Mutating a minibinder against purine-nucleoside phosphorylase

The target was purine-nucleoside phosphorylase.

Target sequence: MPIGHPSNARSSLKPNRPDMKRILVSACLAGLPVRYDGSAKSLAGALMQTWRDEGRLVVVCPEVAAGFSTPRRPAEIQLRRNGRDVLDGTARIRDNAGADVTALFVDGARHALQQALAHGCRYALLADGSPSCGSSFIHDGTFWGVAHDASGVTAALLERHGIRVFAPDGIDELAALIDRDR

Starting binder sequence: MKISDEEFYEFMSKFREENPDFKGKGPDAFKELRASFIKFVEELPDEDMSEDEKLEEYEKFMEKYLNQ

Structure prediction before any mutation:
């Protein structure tokens, strides 16, 4: 017999369905409709509102969860490495003043994973380009604005645990997967 | 002489740490810097240079580049 199996009766006060596919979403995307083109961003806004109304969104900000102050310095994964390298202990994350912020980013990624697992998220929709949430590109550690195709720490950790990560310009593909899995 | 991508990135990282007020000038400028740096290294003598001698040449390039 399964231990800890939740009772459906506990969700009677909210439109909450145990079989609903929940989406882990970065806080900036939940509060800031993002551009990936003019019309696709508009469609993404409508999709986000639909998903919010369904109770499908689990909002997270890995950096705030890790205790980063505001304002904070920009940070990049060093030496053109990636989030997988950070998780494996072979790469560091430094801010633009040289401070090593690797442990804080890893703690934020672990928090995001814990939230995804606690809410049964099979998908995540994260802002692109950051050393935490980037999934199609991140910066190369030089602080020259140079990008490369790689994932940040949170995106890599989620993927390692079987959670598919989408950037904002992949929202239509995510929507199709959500519809198919209904 | 040749320089690997790894060696180039390690040098740029060390240079930034030693020059904390240095600010990058955008990705197009970085592409030009990298191309110029690779050409500079290829024109160095094909002699056995120590790691310290290489670093001295790389730093000379950067000083000249920044003073343009």
């Amino acid at each position: 017999m399964p231990i800890g199996h939740p009772s459906n009766a506990r969700s009677s006060l909210k439109p909450n369905r145990p079989d609903m596919k929940r989406i882990l979403v970065s806080a900036c995307l939940a509060g800031l409709p993002v551009r990936y083109d003019g019309s696709a961003k508009s469609l993404a806004g409508a999709l986000m509102q639909t998903w919010r109304d369904e109770g499908r969104l689990v909002v997270v900000c890995p950096e705030v969860a890790a205790g980063f102050s505001t304002p904070r310095r920009p940070a990049e994964i060093q030496l053109r490495r990636n989030g997988r390298d950070v998780l494996d202990g072979t790469a560091r994350i430094r801010d633009n003043a040289g401070a090593d912020v690797t442990a804080l980013f890893v703690d934020g990624a672990r928090h995001a994973l814990q939230q995804a697992l606690a809410h049964g998220c099979r998908y995540a929709l994260l802002a692109d380009g950051s050393p935490s949430c980037g999934s199609s590109f991140i910066h190369d550690g030089t602080f020259w604005g140079v990008a490369h195709d790689a994932s940040g720490v949170t995106a890599a950790l989620l993927e390692r645990h079987g959670i598919r990560v989408f950037a904002p310009d992949g929202i239509d593909e995510l929507a199709a997967l959500i519809d198919r899995d209904r | 002489m040749k320089i690997s991508d790894e060696e180039f990135y390690e040098f740029m990282s060390k240079f930034r740490e030693e020059n904390p007020d240095f600010k990058g000038k955008g990705p197009d400028a970085f592409k030009e810097l990298r191309a110029s740096f690779i050409k500079f290294v290829e024109e160095l003598p094909d002699e056995d240079m120590s790691e310290d001698e290489k670093l001295e040449e790389y730093e000379k390039f950067m000083e000249k580049y920044l003073n343009q």

All structures and binding changes described here were predicted by a computer model, and none was measured.

The first variant changed the binder's glutamate 6 to aspartate and isoleucine 38 to threonine. By prediction, it probably bound the target more tightly. Neither position 6, in the first helix, nor position 38, in the second, made a lasting contact with the target before or after, so the contacts did not explain the gain. This variant became the parent, the design on which further mutations were made.

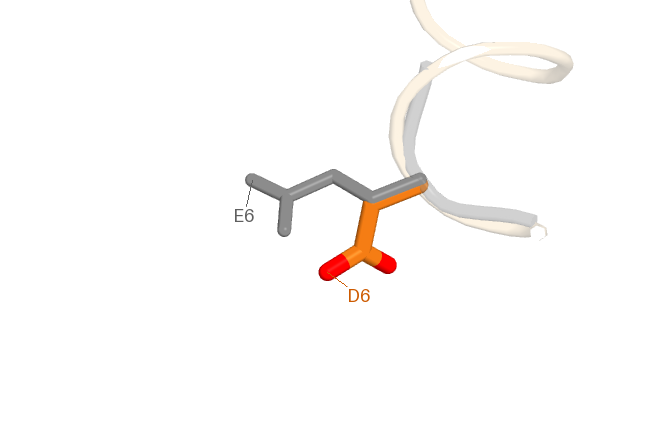
Glutamate 6 to aspartate, with the old side chain in gray and the new one in orange; target residues, blue in the close-ups, were too distant to draw here. In every panel, a dashed line is a polar contact in that particular model; the text counts only contacts that most of the models share.

Next came glutamate 17 to leucine, leucine 33 to phenylalanine and methionine 62 to histidine, one in each helix. Predicted binding was judged better than the parent's. Glu17 had only grazed the target's Arg94, whereas Leu17 lay against the target loop of Asn96, Ala97 and Gly98. Small residues such as alanine and glycine leave a surface that a nonpolar side chain can cover without the cost of burying a charge. Phe33 kept the leucine's contact with the target's Trp144, now with an aromatic ring, and His62 had no stable partner.

Elsewhere, the binder's Asp6 gained a salt bridge to the target's Arg81, and its Met12 gained contact with Thr142 and a backbone hydrogen bond to Trp144, while its Tyr9 lost hold of Asp140. No single mutation could be credited, and all three were carried forward.

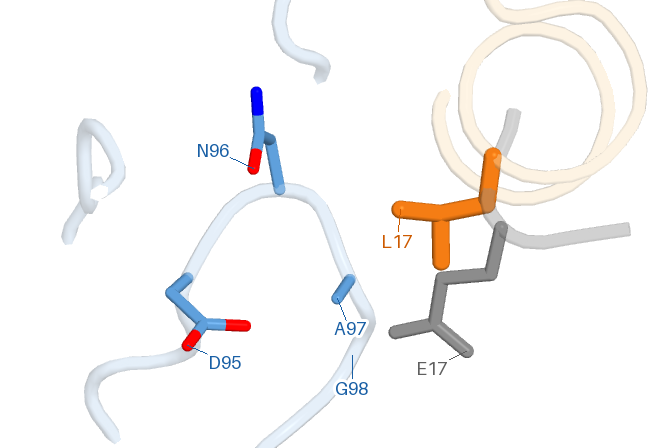
Glutamate 17 to leucine beside the target's Asn96, Ala97 and Gly98, with the old binder laid onto the new pose.

A variant with aspartate 6 to leucine, arginine 16 to serine and phenylalanine 33 to aspartate behaved in the model as a severely compromised binder. It could not be placed reliably on the target, leaving only the parent's contacts as clues. There, Arg16 in the first helix had hydrogen-bonded to the backbone of the target's Phe143 and rested against Phe143 and Trp144. Serine was probably too short to do the same. Leucine could not keep the salt bridge to the target's Arg81, and Asp33 put a charge where a ring had met Trp144. The parent was kept.

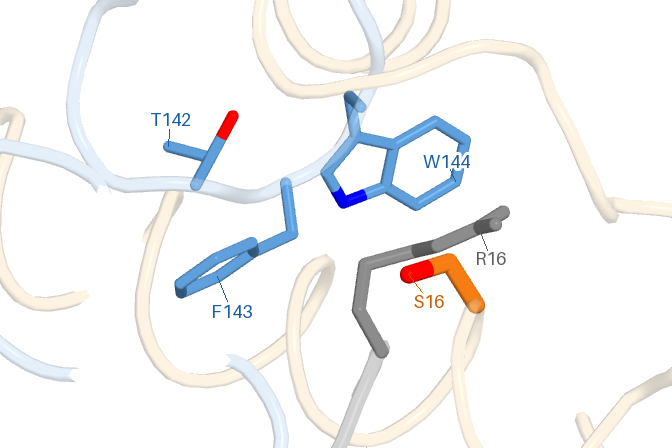
Arginine 16 to serine, laid onto the parent's pose near the target's Thr142, Phe143 and Trp144.

Changing aspartate 6 to glutamate, tyrosine 9 to leucine, arginine 16 to phenylalanine and leucine 17 to glutamate left the predicted hold on the target far looser. No trustworthy complex emerged. In the parent, Tyr9 had lain across the target's Leu79, Arg80 and Thr142, a span that leucine may have been too small to cover. Phenylalanine could not donate Arg16's hydrogen bond, and Glu17 returned a charge to the spot facing the target's Ala97. Any of these first-helix mutations might have contributed, and none was retained.

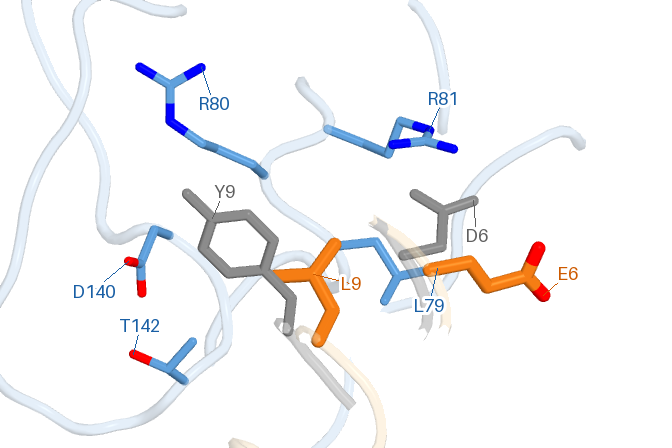
Tyrosine 9 to leucine and aspartate 6 to glutamate, laid onto the parent's pose by the target's Leu79, Arg80, Arg81, Asp140 and Thr142.

Pairing serine 13 to glutamate with alanine 35 to proline seemed to hurt modelled binding greatly. The model found no dependable way to seat this variant. In the parent, Ser13 in the first helix had only brushed the target's Gln78, Gly141 and Thr142, and Ala35 in the second had no regular contact. Glutamate adds bulk and charge, and proline can strain a helix, but such sparse contacts did not explain the loss. The parent stayed.

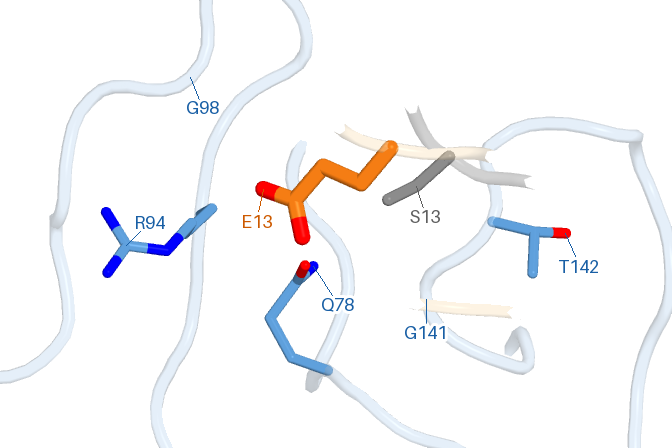
Serine 13 to glutamate, laid onto the parent's pose among the target's Gln78, Arg94, Gly141 and Thr142.

With leucine 17 to arginine, lysine 25 to valine and phenylalanine 30 to aspartate, the binder was expected to bind far less tightly. Its position on the target was uncertain. The parent's Phe30, in the second helix, had nestled against the target's Thr142, Trp144 and Val146, a largely nonpolar patch that would probably suit a small, charged aspartate poorly. The variant also replaced the leucine facing the target's Ala97 and the loop lysine lying along its Trp144 and Gly145, so the cause could not be narrowed down. It was discarded.

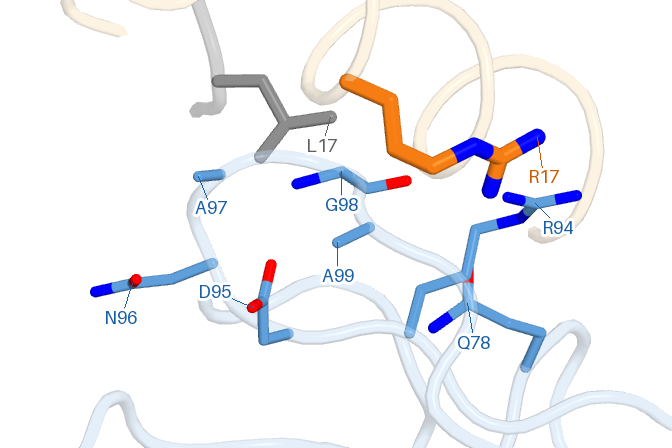
Leucine 17 to arginine, laid onto the parent's pose near the target's Gln78 and its stretch from Arg94 to Ala99.

Another variant combined methionine 12 to isoleucine, arginine 16 to tryptophan and glycine 26 to serine. Its computed binding was judged far worse, and no convincing arrangement was found. All three original residues had engaged the target's Trp144, with Gly26 in the binder's loop making a hydrogen bond from backbone to backbone. Glycine allows backbone shapes that serine adopts less easily, so the loop may have shifted. Branched isoleucine and bulky tryptophan may also have fitted poorly where flexible side chains had been. The parent was unchanged.

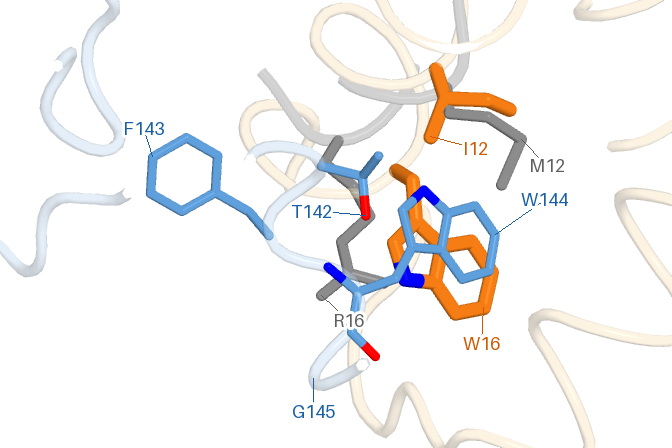
Arginine 16 to tryptophan and methionine 12 to isoleucine, laid onto the parent's pose along the target's Thr142 through Gly145.

The variant with glutamate 10 to asparagine and serine 13 to valine behaved as a much weaker binder in the prediction. Glu10 had rested on the target's Leu79, which the shorter Asn10 hardly reached. Val13 settled against the target's Thr142, and the binder's Leu17 picked up Phe143. However, the binder's Met12 no longer packed against Thr142 or Trp144, and its Asp6 lost the salt bridge. The new contacts apparently came at the expense of others along the first helix, and both mutations were dropped.

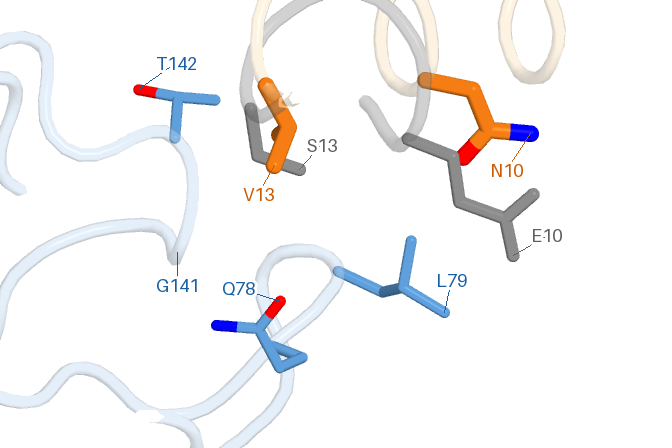
Serine 13 to valine and glutamate 10 to asparagine, with the target's Gln78, Leu79, Gly141 and Thr142.

Together, arginine 16 to lysine, glycine 24 to proline, lysine 25 to proline and alanine 35 to proline left the predicted hold tighter. Lys16 stayed against the target's Phe143 but hydrogen-bonded to the backbone of its Asn96 instead. In the binder's loop, Gly24 had only skimmed the target's Trp144, whereas Pro24 lay against both Phe143 and Trp144, and Pro25 kept contact with Trp144. Proline rings sit well on aromatic faces and restrict a loop's motion, which may have helped.

The binder's Tyr9 also regained its hydrogen bond to the target's Asp140, and its Ser13 formed one to Gln78. In exchange, its Glu10 left Leu79, its Phe15 left Trp144, and its Met12 lost the backbone hydrogen bond. Pro35 stayed clear of the target and, despite appearing in an earlier losing pair, was tolerated here. All four mutations entered the new parent.

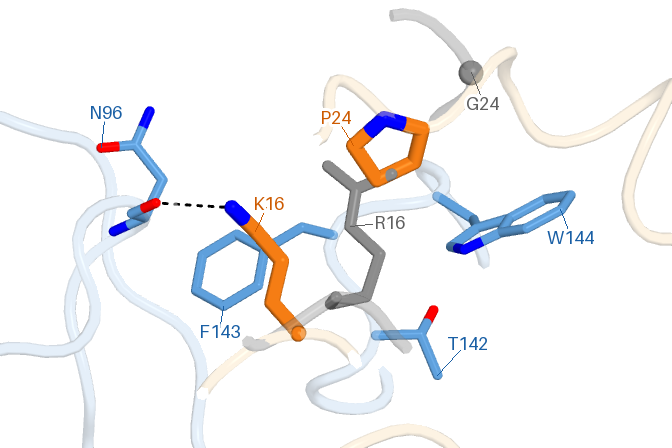
Arginine 16 to lysine and glycine 24 to proline by the target's Asn96, Phe143 and Trp144, with the old binder laid onto the new pose.

Changing serine 13 to glutamate, lysine 23 to glutamate and lysine 60 to glutamate seemed to do little to predicted binding. Glu13 traded serine's hydrogen bond for packing against the target's Gln78 and Leu79 and a salt bridge to its Arg94. Binder positions 23, in the loop, and 60, in the third helix, remained outside the interface. A salt bridge must repay the cost of stripping water from its charges, so the trade may have been roughly even. The parent was retained.

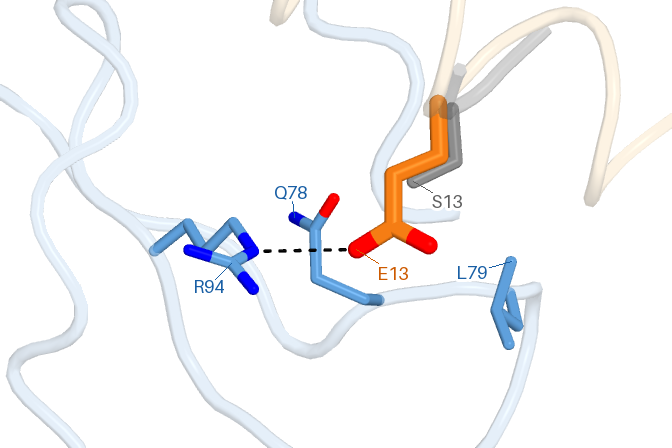
Serine 13 to glutamate, with the target's Gln78, Leu79 and Arg94.

When serine 13 to glutamate came with aspartate 28 to glutamate, the binder was predicted to bind about as tightly as the parent. Glu13 made the same packing and salt bridge, while position 28 in the second helix had no persistent contact in either form. The repeat suggested that glutamate at 13 was acceptable in this parent but no better than serine. Neither mutation was adopted.

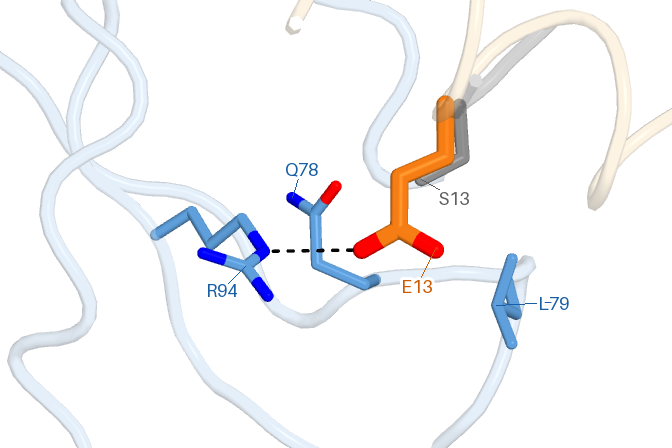
Serine 13 to glutamate in this variant, beside the target's Gln78, Leu79 and Arg94.

Lysine 14 to arginine and lysine 16 to leucine were then tried together, and modelled binding was judged worse. Position 14 did not engage the target either way. Leu16 still touched the target's Phe143 but could not hydrogen-bond to the backbone of Asn96. The binder's Leu17 also lost a contact with the target's Arg94, although its Glu10 recovered Leu79. Position 16 probably benefited from a polar tip as well as a nonpolar stem. The parent stayed.

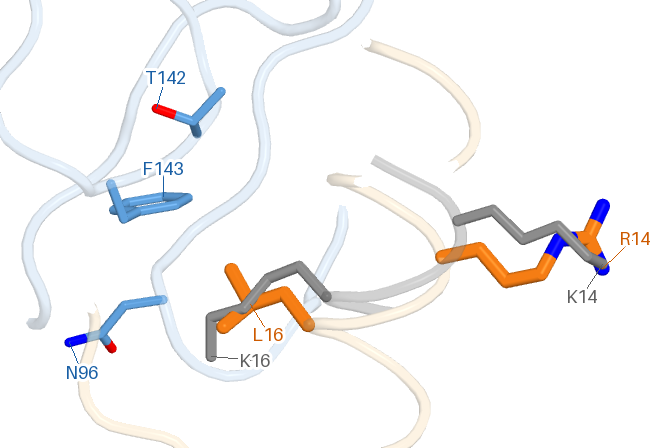
Lysine 16 to leucine and lysine 14 to arginine, with the target's Asn96, Thr142 and Phe143.

A variant carrying aspartate 6 to glutamate, tyrosine 9 to leucine, serine 13 to aspartate and proline 25 to lysine behaved in the model as a badly compromised binder. Its placement was too uncertain to show new contacts. Leucine lacked both the ring and the hydroxyl that Tyr9 had offered the target's Asp140, and Asp13 may have disturbed the hydrogen bond to its Gln78. Glu6 and Lys25 had both occurred in well-seated earlier designs, so suspicion fell more on positions 9 and 13. The variant was set aside.

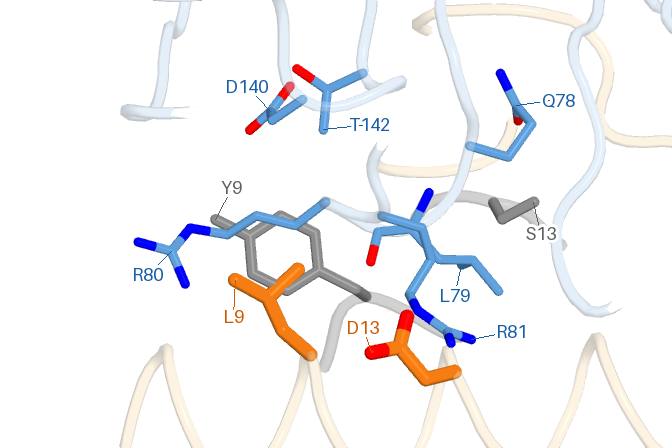
Tyrosine 9 to leucine and serine 13 to aspartate, with the target's Gln78, Leu79, Arg80, Asp140 and Thr142.

Mutating glycine 26 to isoleucine, phenylalanine 30 to tryptophan, phenylalanine 33 to valine and histidine 62 to tryptophan left the computed hold far looser. Trp30 stayed against the target's Trp144 and Val146 and added a hydrogen bond to its Asp140. The binder's Trp62, Phe15 and Met12 also gained interactions with Trp144, but Ile26 and Val33 lost touch with it. Meanwhile, the hydrogen bonds from the binder's Tyr9, Ser13 and Lys16 all disappeared. Repacking around Trp144 may have pulled the first helix out of line, and the parent was kept.

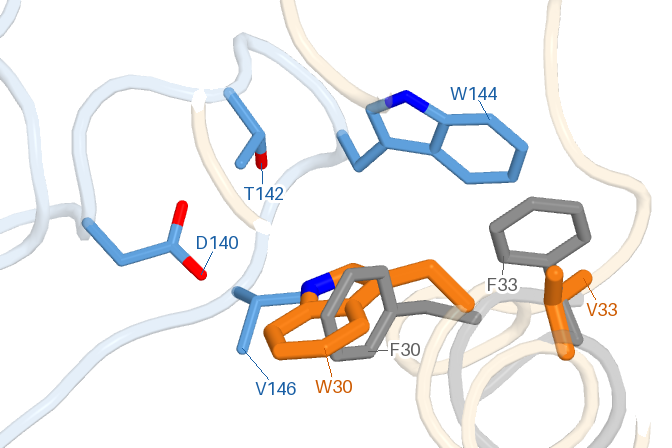
Phenylalanine 30 to tryptophan and phenylalanine 33 to valine, with the target's Asp140, Thr142, Trp144 and Val146.

The combination of aspartate 6 to glutamate, tyrosine 9 to glutamine, leucine 17 to arginine and phenylalanine 33 to isoleucine seemed to hurt predicted binding severely. The model settled on no reliable complex. Glutamine could form hydrogen bonds but lacked tyrosine's broad ring. Arg17 put a positive charge where leucine had touched the target's Arg94, perhaps causing repulsion, and Ile33 removed an aromatic partner of its Trp144. These effects could not be separated, and none of the mutations was kept.

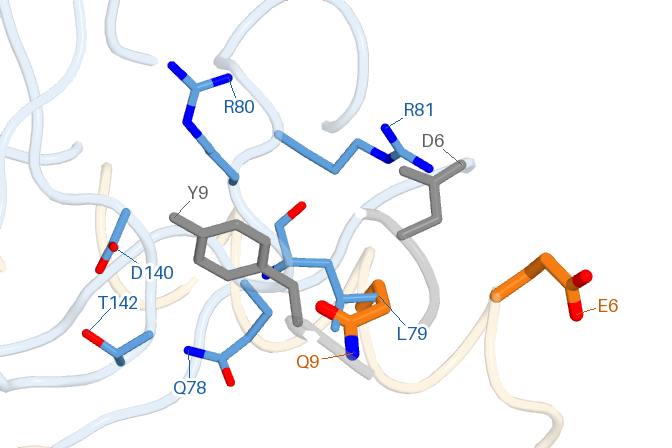
Tyrosine 9 to glutamine and aspartate 6 to glutamate, laid onto the parent's pose near the target's Leu79, Arg80, Arg81 and Asp140.

The best design was therefore the parent that introduced the loop prolines, and its predicted binding was far better than the starting binder's. It differed from the start by Asp6, Lys16, Leu17, Pro24, Pro25, Phe33, Pro35, Thr38 and His62, and its interface was modelled with confidence.

Final binder sequence: MKISDDEFYEFMSKFKLENPDFKPPGPDAFKEFRPSFTKFVEELPDEDMSEDEKLEEYEKFHEKYLNQ

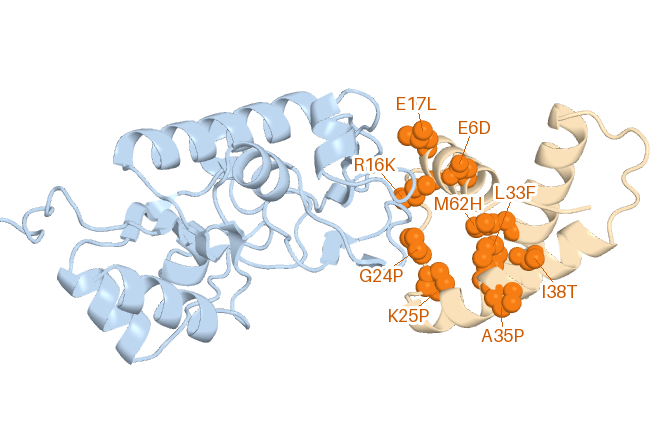
The whole final complex, with the target in pale blue, the binder in pale orange and the side chains that differ from the start as orange spheres.

The predictions favored a binder that surrounded the target's Trp144 with rings and nonpolar side chains, here Met12, Phe22, Pro24, Pro25, Phe30, Phe33 and Leu66. The binder's Pro24, Pro27 and Phe30 extended that cover to the target's Phe143, Gly145 and Val146, respectively. Along the first helix, they favored tyrosine at 9 to lie on the target's Leu79, Arg80 and Thr142 and hydrogen-bond to its Asp140, and serine at 13 to meet its Gln78, with glutamate about equal in the final setting. Position 16 did best with a long, positively charged hydrogen-bond donor beside the target's Phe143, and position 17 with leucine near its Arg94 and Gly98.

The predictions disfavored variants that put a charge at 17, 30 or 33, removed the ring at 9, replaced the glycine at 26, or gave up lysine or arginine at 16, although each lesson came from combined mutations. They also disfavored variants that gained new contacts while losing the first helix's established packing or hydrogen bonds.